Designing a nanobody against the sheet face of an acetyltransferase

An exposed β-sheet poses a mixed chemical problem: a binder must cover nonpolar side chains while compensating the charges and backbone groups it takes away from water. Our target, a GNAT family N-acetyltransferase from Thermoprotei, presents such a face, with aromatic, aliphatic, acidic and basic residues bordered by a short loop and the end of a helix. Every structure and binding outcome described here is computed, not measured.

Target sequence: MTEVVRRGSVYYVRFSDGSKAYLAFEIEGNVMKLLETYTPPRYRGKGYAKLLVERAIRDAKAQGLKVYPVCSYAVYYFIKNPSERDVLVSPLPGMSDEELEKLFKERIKEERQRKA

Starting nanobody (VHH): QVQLVESGGGLVQAGGSLRLSCAASERISSDNGMGWFRQAPGKEREFVAAIVERFGSTDYADSVKGRFTISRDNNKNTISLQMNSLKPEDTAVYYCAASPRSYAELFEDDVAHWGQGTQVTVSS

Structure prediction before any mutation:
């Protein structure tokens, strides 16, 4: 139940009730873009989004790709894990914590507006 | 309540083309996957193609890759499936589908809304 599966451009974990946590991504050139994360409400707070992002980073490193965080959770992950930032596409590895927090808030705002 | 209505089905000779359209009664977010499934007589419903407009992501079943093209027109709340080089094996009822998921690789259990279906018949 905690095994992350990749199918095409999505990483996911399928739960016994048939629902999924997932990370949608896209590879463009040498960059893996982390587009959208979702965890069903009953499974939130249990670390599934982290597992999905960690798997994507591992695969990106193995393939020599850089990572670009589009969705707010992906930005949040790199705020909380500074040691992983060198995998990010330039200029993101050099951004300060303050700059990343600003980016995170912008992505949250954008996501709320789309869901309005 | 979102309603999906398909059109463009019909009878066509093998090697021919058809264009299916699906109109949604309300705007569906560009974050959501929209696409097509099909069901041939006596077979399980299968994925054909889908698109997530915001990301430009598409996915196609192997059996239709290179022959079918999905597109979305956000201004008209429609998606289209251009079907070229049709084969008798493509004969099926084609269903429009909408999913709350942000990836194009749709599973049947991801679908929140189904259309009524439109018949496509490809004669040999």
């Amino acid at each position: 139940m905690t095994e992350v599966v990749r199918r095409g451009s999505v990483y996911y974990v399928r739960f016994s009730d048939g629902s999924k946590a997932y990370l949608a991504f896209e590879i463009e050139g040498n960059v893996m873009k982390l587009l959208e994360t979702y965890t069903p409400p009953r499974y939130r707070g249990k670390g599934y989004a982290k597992l999905l992002v960690e798997r994507a980073i591992r695969d990106a490193k193995a393939q020599g790709l850089k990572v670009y965080p589009v969705c707010s959770y992906a930005v949040y992950y790199f705020i909380k894990n500074p040691s992983e930032r060198d995998v990010l596409v330039s200029p993101l590895p050099g951004m300060s914590d303050e700059e990343l927090e600003k980016l995170f808030k912008e992505r949250i705002k954008e996501e709320r507006q789309r869901k309005a | 309540q979102v309603q999906l209505v398909e059109s463009g089905g019909g009878l066509v000779q093998a090697g021919g083309s058809l264009r299916l359209s699906c109109a949604a009664s309300e705007r569906i977010s560009s974050d959501n996957g929209m696409g097509w499934f099909r069901q041939a007589p006596g077979k399980e419903r299968e994925f054909v193609a889908a698109i997530v407009e915001r990301f430009g992501s598409t996915d196609y079943a192997d059996s239709v890759k290179g022959r079918f093209t999905i597109s979305r027109d956000n201004n008209k709340n429609t998606i289209s499936l251009q079907m070229n080089s049709l084969k008798p094996e493509d004969t099926a009822v084609y269903y429009c589908a909408a999913s709350p998921r942000s990836y194009a690789e749709l599973f049947e259990d991801d679908v929140a809304h189904w259309g009524q279906g439109t018949q496509v018949t490809v004669s040999s």

Numbering is sequential along each chain and follows no antibody scheme. The starting binder meets the target with all three complementarity-determining loops: CDR1 at the helix, CDR2 between helix and sheet, and CDR3 across the strands. Substitutions are always in the binder, and each trial is compared with the parent, the best design so far.

1. Phe55→Trp + Glu105→Val. Phe55 in CDR2 rests on target Leu35 and Glu36; Glu105 in CDR3 lies along target Arg7 to Ser9, hydrogen-bonding to the serine. The prediction: a far better binder, and the new parent. Trp55 contacts target Leu35 and Val70 and hydrogen-bonds to Glu36. Val105 has no steady partner, while binder Asp59 takes up bonding to target Ser9. The indole plausibly helps by combining a broad surface with a hydrogen-bond donor, but the two substitutions cannot be credited separately.

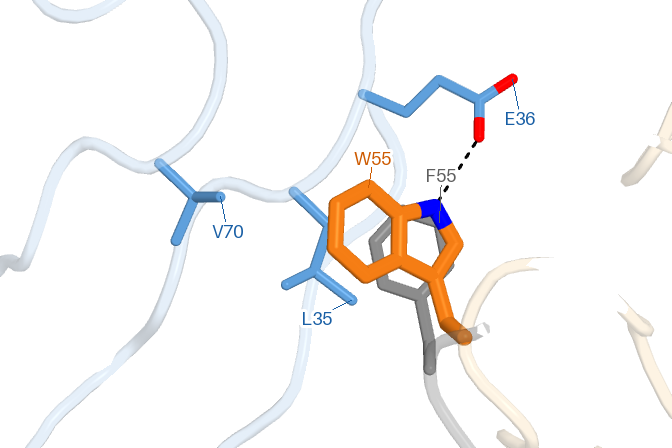
Phe55→Trp, with the old side chain gray, the new one orange, and target Leu35, Glu36 and Val70 blue. These views use one predicted model apiece and draw its polar contacts as dashes; the text goes by what most predictions agree on, which may be fewer bonds.

2. Leu106→Met + Phe107→Leu. In CDR3, Leu106 touches target Val10 and bonds through its backbone to target Arg7; Phe107 sits among target Arg7, Val10, Tyr12 and Lys20. In simulations of the complex, this variant is predicted to bind far less favorably than the parent. No reliable binding geometry emerges, so we can only suspect that leucine fails to fill the ring's place.

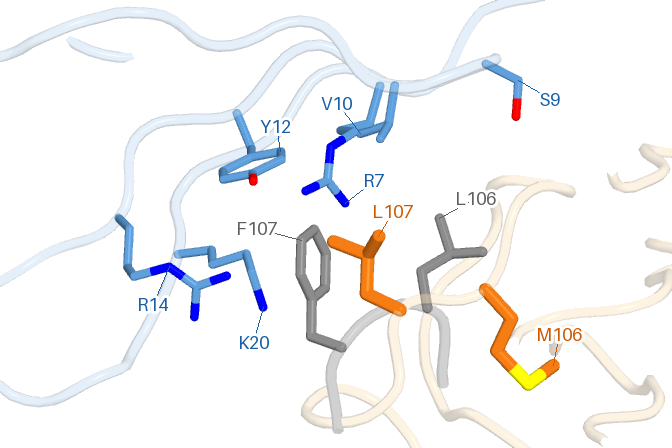
Leu106→Met + Phe107→Leu beside target Arg7, Val10, Tyr12 and Lys20.

3. Asp59→Asn + Asp110→Tyr. Asp59 in CDR2 touches target Gly8 and hydrogen-bonds to Ser9; Asp110 in CDR3 forms a salt bridge with target Lys20. The predicted interaction is essentially undisturbed, and the parent stays. Asn59 keeps the serine bonds, while Tyr110 bonds to the backbone of target Lys20 and meets Tyr22 and Tyr38. New aromatic contact may offset the lost salt bridge.

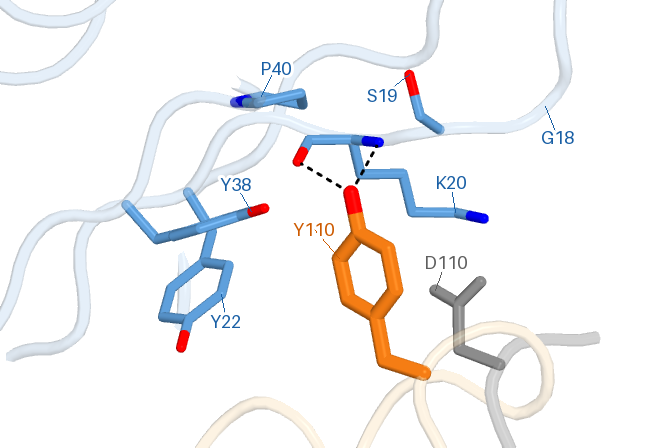
Asp110→Tyr beside target Lys20, Tyr22 and Tyr38.

4. Asp31→Trp + Ser102→Lys + Leu106→Gln. Asp31 in CDR1 pairs with target Arg114, Ser102 in CDR3 hydrogen-bonds to target Glu36, and Leu106 covers target Val10. The computed result: a far worse binder, which cannot be placed with confidence. Removing a salt bridge and making a nonpolar contact polar are both possible costs.

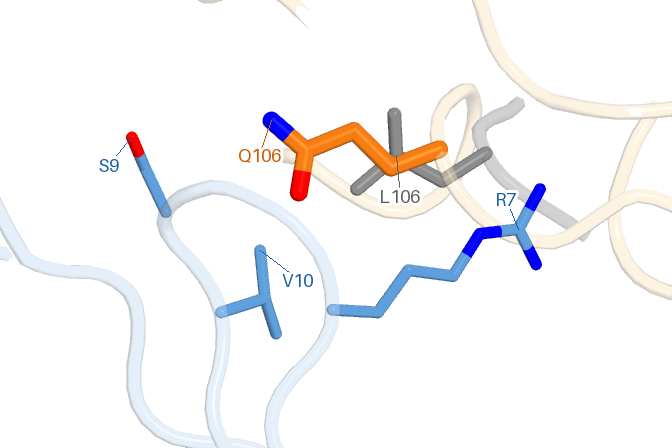
Leu106→Gln near target Arg7, Ser9 and Val10.

5. Ser57→Arg + Asp110→Leu. Ser57 in CDR2 grazes target Glu26, and Asp110 pairs with target Lys20. In the modelled complex, the variant is predicted to bind less favorably than the parent. Arg57 forms a salt bridge with target Glu26 and Leu110 lies against target Tyr22 and Tyr38, but binder Asp59 loses its bonds to target Ser9. These bonds and the lysine pairing may be worth more than the new contacts.

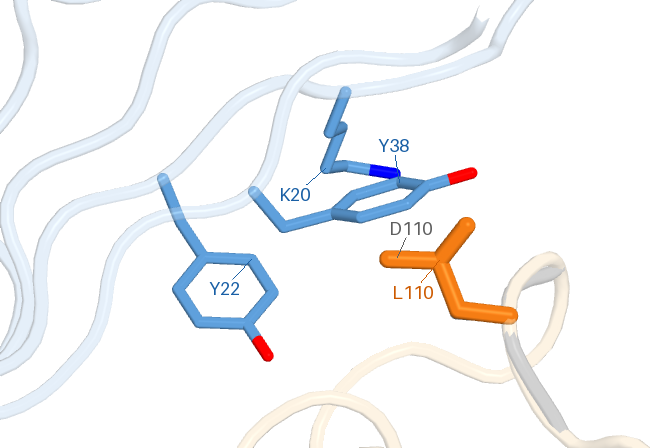
Asp110→Leu near target Lys20, Tyr22 and Tyr38, with the old binder laid onto the new pose.

6. Arg54→Gly + Asp59→Asn + Ser102→Gly. Arg54 in CDR2 leans on target Arg114 despite their like charges; Asp59 and Ser102 bond to target Ser9 and Glu36, respectively. With these substitutions, the predicted interaction is severely undermined, and no dependable pose remains. Asn59 is tolerated in trial 3, so suspicion falls on the glycines, which remove contacts and can loosen loops.

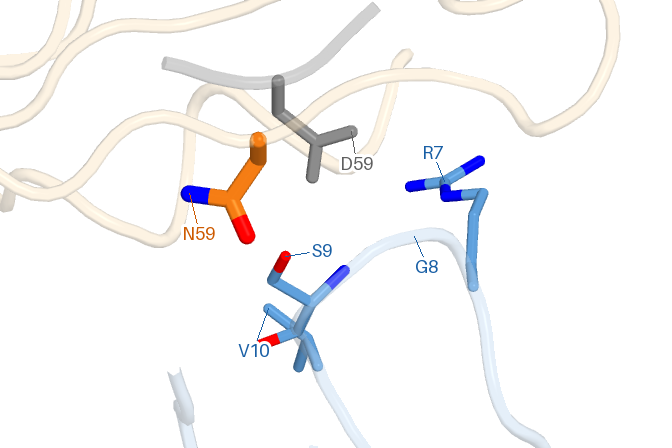
Asp59→Asn near target Arg7, Gly8, Ser9 and Val10.

7. Asp31→Asn + Asp59→Asn. The aspartates engage target Arg114 and the Gly8–Ser9 loop, respectively. The prediction: no appreciable change in binding, so the parent stays. Asn31 has no lasting contact, whereas Asn59 still bonds to target Ser9. Apparently the CDR1 salt bridge is dispensable, and in this parent an amide serves at position 59 about as well as a carboxylate.

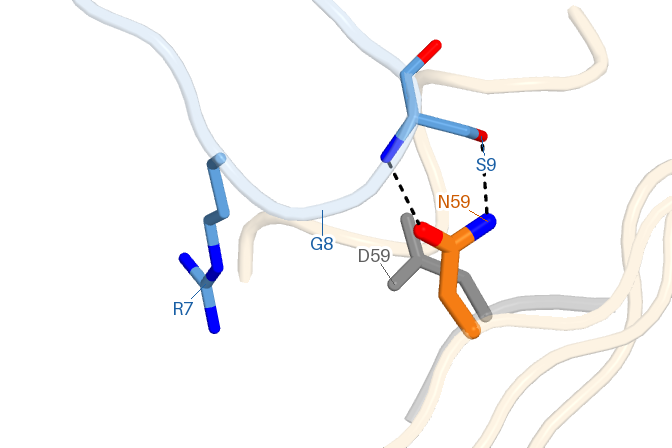
Asp59→Asn beside target Arg7, Gly8 and Ser9.

8. Gly33→Ser + Trp55→Phe. Gly33 in CDR1 has no steady contact; Trp55 touches target Leu35 and Val70 and bonds to Glu36. From simulations, the variant is expected to bind less favorably than the parent. Ser33 also lacks a partner, and Phe55 meets target Leu35 and Glu36 without the hydrogen bond or the reach to Val70. This supports a role for the indole, though it does not isolate it.

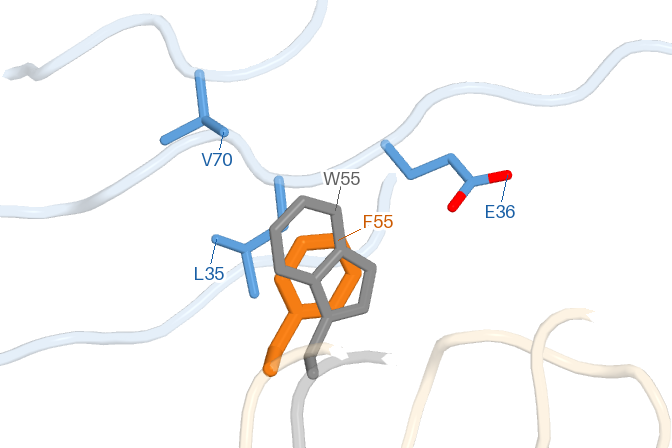
Trp55→Phe beside target Leu35, Glu36 and Val70.

9. Ser102→Tyr + Tyr103→Pro. Ser102 bonds to target Glu36, and Tyr103 spans target Val10, Tyr22, Ala24 and Glu36. Owing to this pair, the computed interaction is greatly weakened. Tyr102 merely brushes target Ser9, Pro103 retains only target Val10 and Tyr22, and binder Trp55 loses its hydrogen bond. Withdrawal from target Glu36 is a likely cause, perhaps compounded by proline's constraint on the backbone.

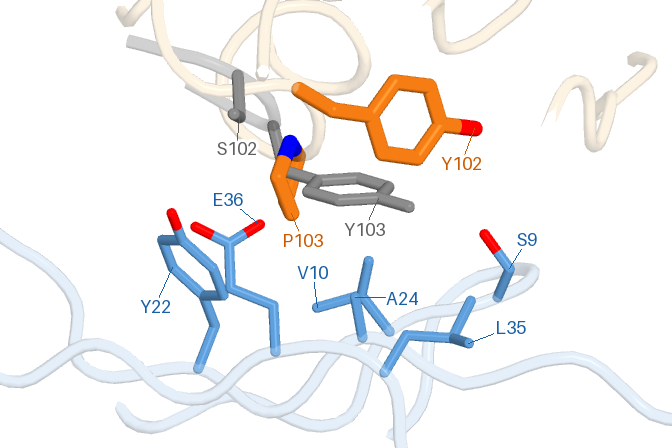
Ser102→Tyr + Tyr103→Pro near target Ser9, Val10, Tyr22 and Glu36.

10. Ser57→Arg + Tyr103→Arg. Ser57 scarcely reaches target Glu26, while Tyr103 covers the sheet around target Tyr22. The modelled outcome: a better binder, which becomes the parent. The pose shifts, with Arg57 hydrogen-bonding to target Ser9 and Arg103 lying on target Tyr22 and Tyr38. Binder Asp59 and Asp62 gain salt bridges to target Arg7 and Arg6, respectively, while binder Asp31 loses its own. Arginine suits aromatic rings through cation–π attraction, which may contribute. Since Arg57 also appears in trial 5, its value probably depends on context.

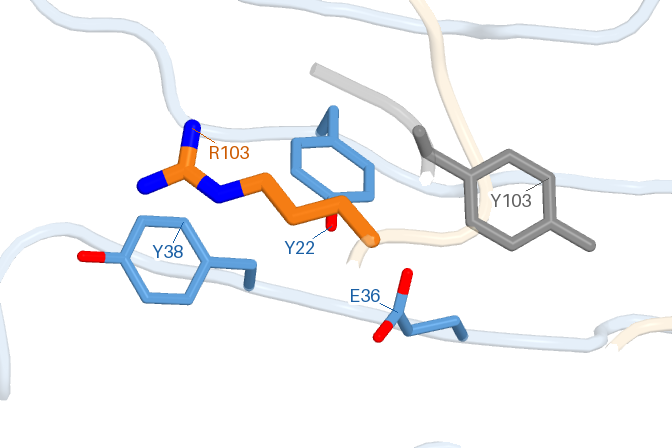
Tyr103→Arg near target Tyr22, Glu36 and Tyr38, with the old binder laid onto the new pose.

11. Gly56→Ile + Asp59→Arg + Arg103→Lys. Gly56 skims target Glu26, Asp59 engages target Arg7 and Ser9, and Arg103 rests on target Tyr22 and Tyr38. In simulations, the variant is predicted to bind far less favorably than the parent, and its placement is uncertain. Charge reversal beside target Arg7 could be repulsive, though the other substitutions may share the blame.

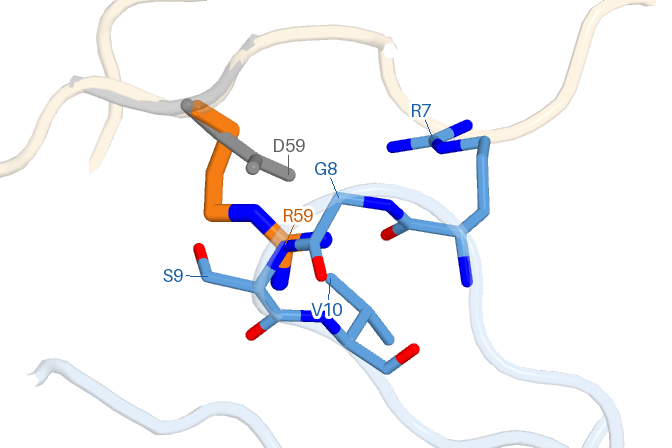
Asp59→Arg near target Arg7 and Ser9, with the variant laid onto the parent's pose.

12. Arg103→Tyr + Val105→Leu + Asp109→Thr. Arg103 contacts the target's tyrosine pair, Val105 now touches target Val10 and Tyr22, and Asp109 forms salt bridges with target Arg14 and Lys20. With these changes, the predicted interaction is badly undermined, leaving no trustworthy pose. Lost charge pairing may matter, and tyrosine, acceptable at 103 earlier, may not suit the shifted arrangement.

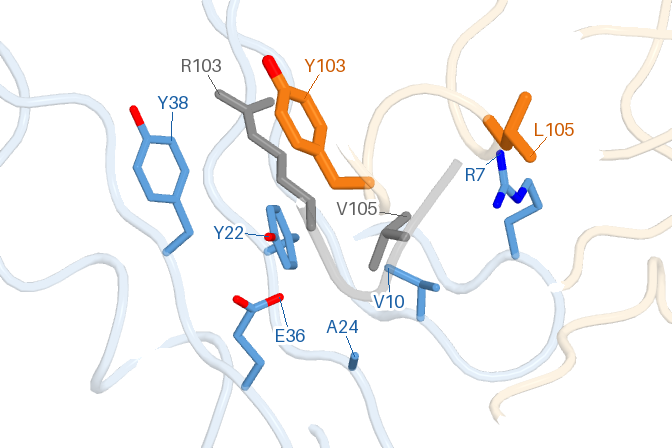
Arg103→Tyr + Val105→Leu near target Val10, Tyr22 and Tyr38, laid onto the parent's pose.

13. Gly33→Ser + Gly56→Lys + Ser102→Arg. Gly56 just reaches target Glu26, and the other two have no steady contact in this parent. The prediction: a better binder, carried forward as the parent. Arg102 hydrogen-bonds to the backbone of target Lys115, while Ser33 and Lys56 find no regular partner. Binder Trp55 regains target Leu35, and binder Phe107 regains target Arg7. A cation suits the exposed carbonyls at a helix end, but indirect effects of the other substitutions cannot be excluded.

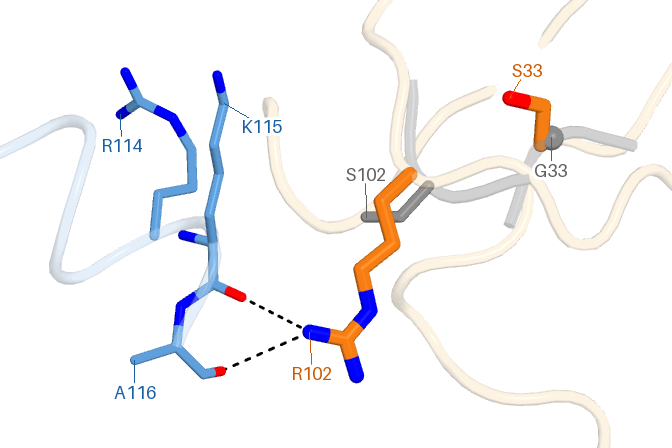
Ser102→Arg + Gly33→Ser, shown with target Arg114, Lys115 and Ala116.

14. Arg57→Tyr + Phe107→Gln. Arg57 bonds to target Ser9 and the backbone of Phe25; Phe107 nestles among target Arg7, Val10, Tyr12, Lys20 and Tyr22. In the computed complex, the variant is expected to bind much less favorably than the parent and has no well-defined position. Tyrosine presumably cannot reproduce arginine's spread of donors, nor glutamine the ring's nonpolar surface.

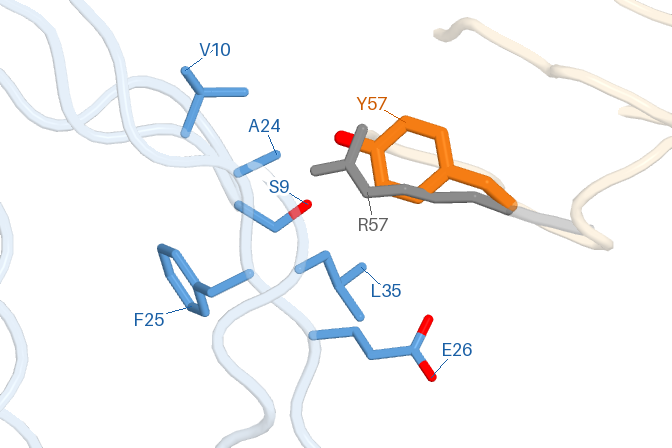
Arg57→Tyr near target Ser9, Phe25 and Glu26, laid onto the parent's pose.

15. Ala104→Ile + Phe107→Tyr + Asp109→Phe. Ala104 touches target Glu36 and bonds to it through the backbone, Phe107 occupies the patch around target Val10, and Asp109 pairs with target Lys20. Owing to these substitutions, the modelled interaction is severely undermined. Every side chain grows and a charge disappears, so crowding and lost pairing are plausible, but there is no reliable structure to check.

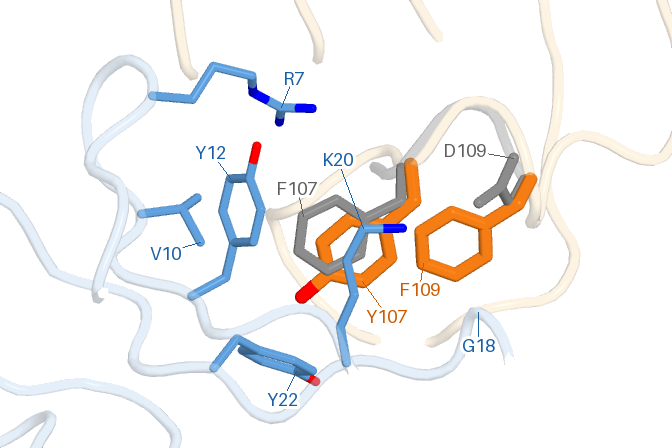
Phe107→Tyr + Asp109→Phe near target Val10, Tyr12 and Lys20, laid onto the parent's pose.

16. Arg57→Thr + Asp59→Asn. Both original residues hydrogen-bond to the side chain and backbone of target Ser9. The computed verdict: a far worse binder. The pose shifts, Thr57 only grazes target Arg114, and Asn59 keeps just the side-chain bond to the serine. Binder Arg54 and Trp55 leave target Arg114 and Leu35, respectively. The earlier tolerance of Asn59 points to the loss of Arg57, although that tolerance belongs to a different pose.

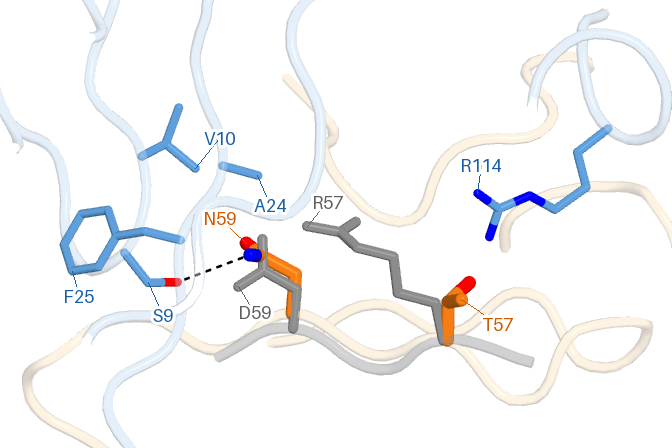
Arg57→Thr + Asp59→Asn with target Ser9, Phe25 and Arg114, the old binder laid onto the new pose.

17. Asp59→Tyr + Phe107→Tyr. Asp59 holds the target's Gly8–Ser9 loop, and Phe107 fills the patch around target Val10 and Tyr12. In simulations, the variant is predicted to bind far less favorably than the parent, without a credible pose. A ring may be too bulky at the loop, or the added hydroxyl at 107 costly to bury.

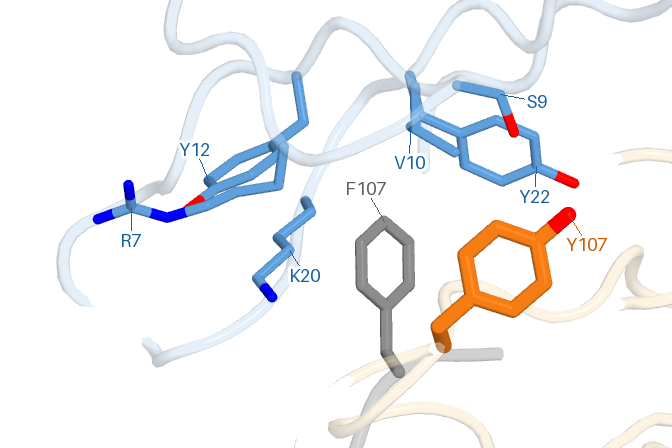
Phe107→Tyr near target Arg7, Val10, Tyr12, Lys20 and Tyr22.

18. Arg103→Lys + Phe107→Leu. Arg103 lies on target Tyr22 and Tyr38, and Phe107 on the neighboring patch. With this pair, the predicted interaction is greatly weakened. Lys103 hardly reaches target Tyr22, and Leu107 retains only target Lys20. Charge and hydrophobic character are conserved, so the missing property is probably the broad, flat shape of guanidinium and phenyl groups.

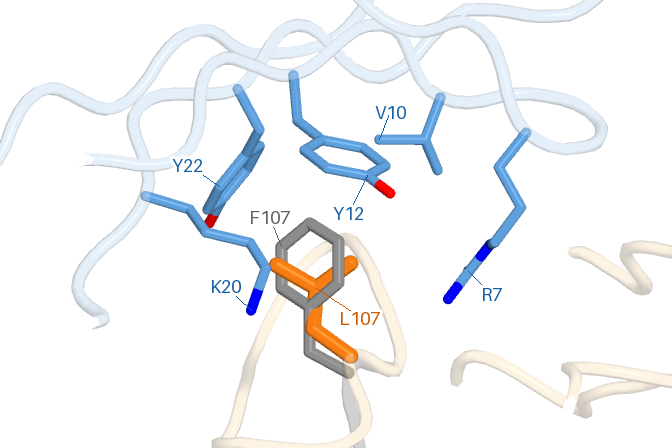
Phe107→Leu near target Arg7, Val10, Tyr12, Lys20 and Tyr22.

19. Arg103→Pro + Val105→Arg. Arg103 covers the target's tyrosine pair, and Val105 sits against target Val10, Tyr22 and Ala24. The prediction: a far worse binder, with no convincing placement. Proline may distort CDR3, and arginine at 105 would bring a large charged group into a mostly nonpolar site.

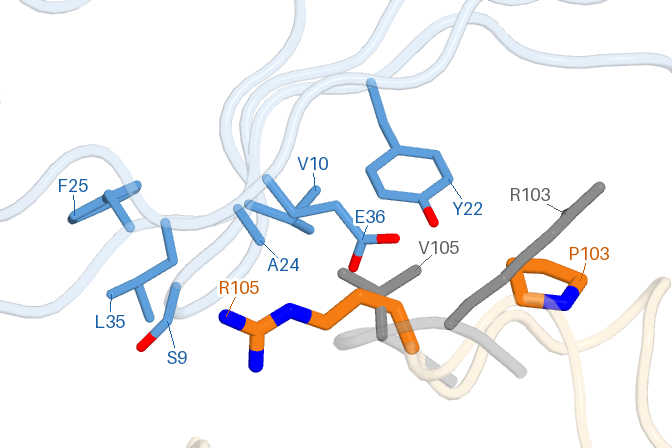
Arg103→Pro + Val105→Arg near target Val10, Tyr22, Ala24 and Glu36.

The best design overall comes from trial 13. It carries Gly33→Ser + Phe55→Trp + Gly56→Lys + Ser57→Arg + Ser102→Arg + Tyr103→Arg + Glu105→Val, has a confidently modelled interface, and is predicted to bind far better than the starting nanobody.

Final sequence: QVQLVESGGGLVQAGGSLRLSCAASERISSDNSMGWFRQAPGKEREFVAAIVERWKRTDYADSVKGRFTISRDNNKNTISLQMNSLKPEDTAVYYCAASPRRRAVLFEDDVAHWGQGTQVTVSS

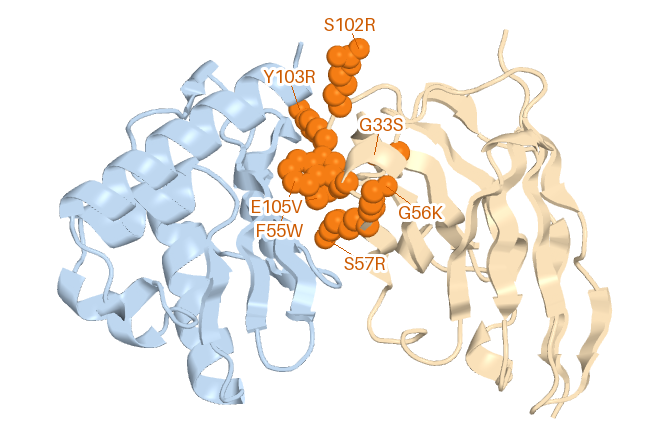
The whole final complex, with the target pale blue, the binder pale orange, and side chains that differ from the start as orange spheres.

What does this target want? Because the substitutions come in groups, preferences at single positions remain inferences. In CDR3, the predictions favor phenylalanine at 107 among target Arg7, Val10, Tyr12, Lys20 and Tyr22, a compact nonpolar residue at 105, and arginine at 103 across target Tyr22 and Tyr38. Around this core, the backbones of binder Ala104 and Leu106 bond to target Glu36 and Arg7, an acid at 109 pairs with target Lys20, and arginine at 102 reaches the helix end.

In CDR2, the predictions favor tryptophan at 55 against target Leu35 and Glu36, with binder Arg54 beside the helix. Arginine at 57 and a small hydrogen-bonding residue at 59, most safely aspartate, hold target Ser9. From the framework, binder Phe47 and Asp62 meet target Arg7 and Arg6. Binder positions 31 and 110 appear more permissive.

The predictions argue against replacing binder Phe107, Arg103 or Arg57 in this pose, against bulk at 59 or 105, and against new glycines or prolines in the contact loops. Even conservative exchanges fare poorly when they remove the flat groups that lie on this sheet.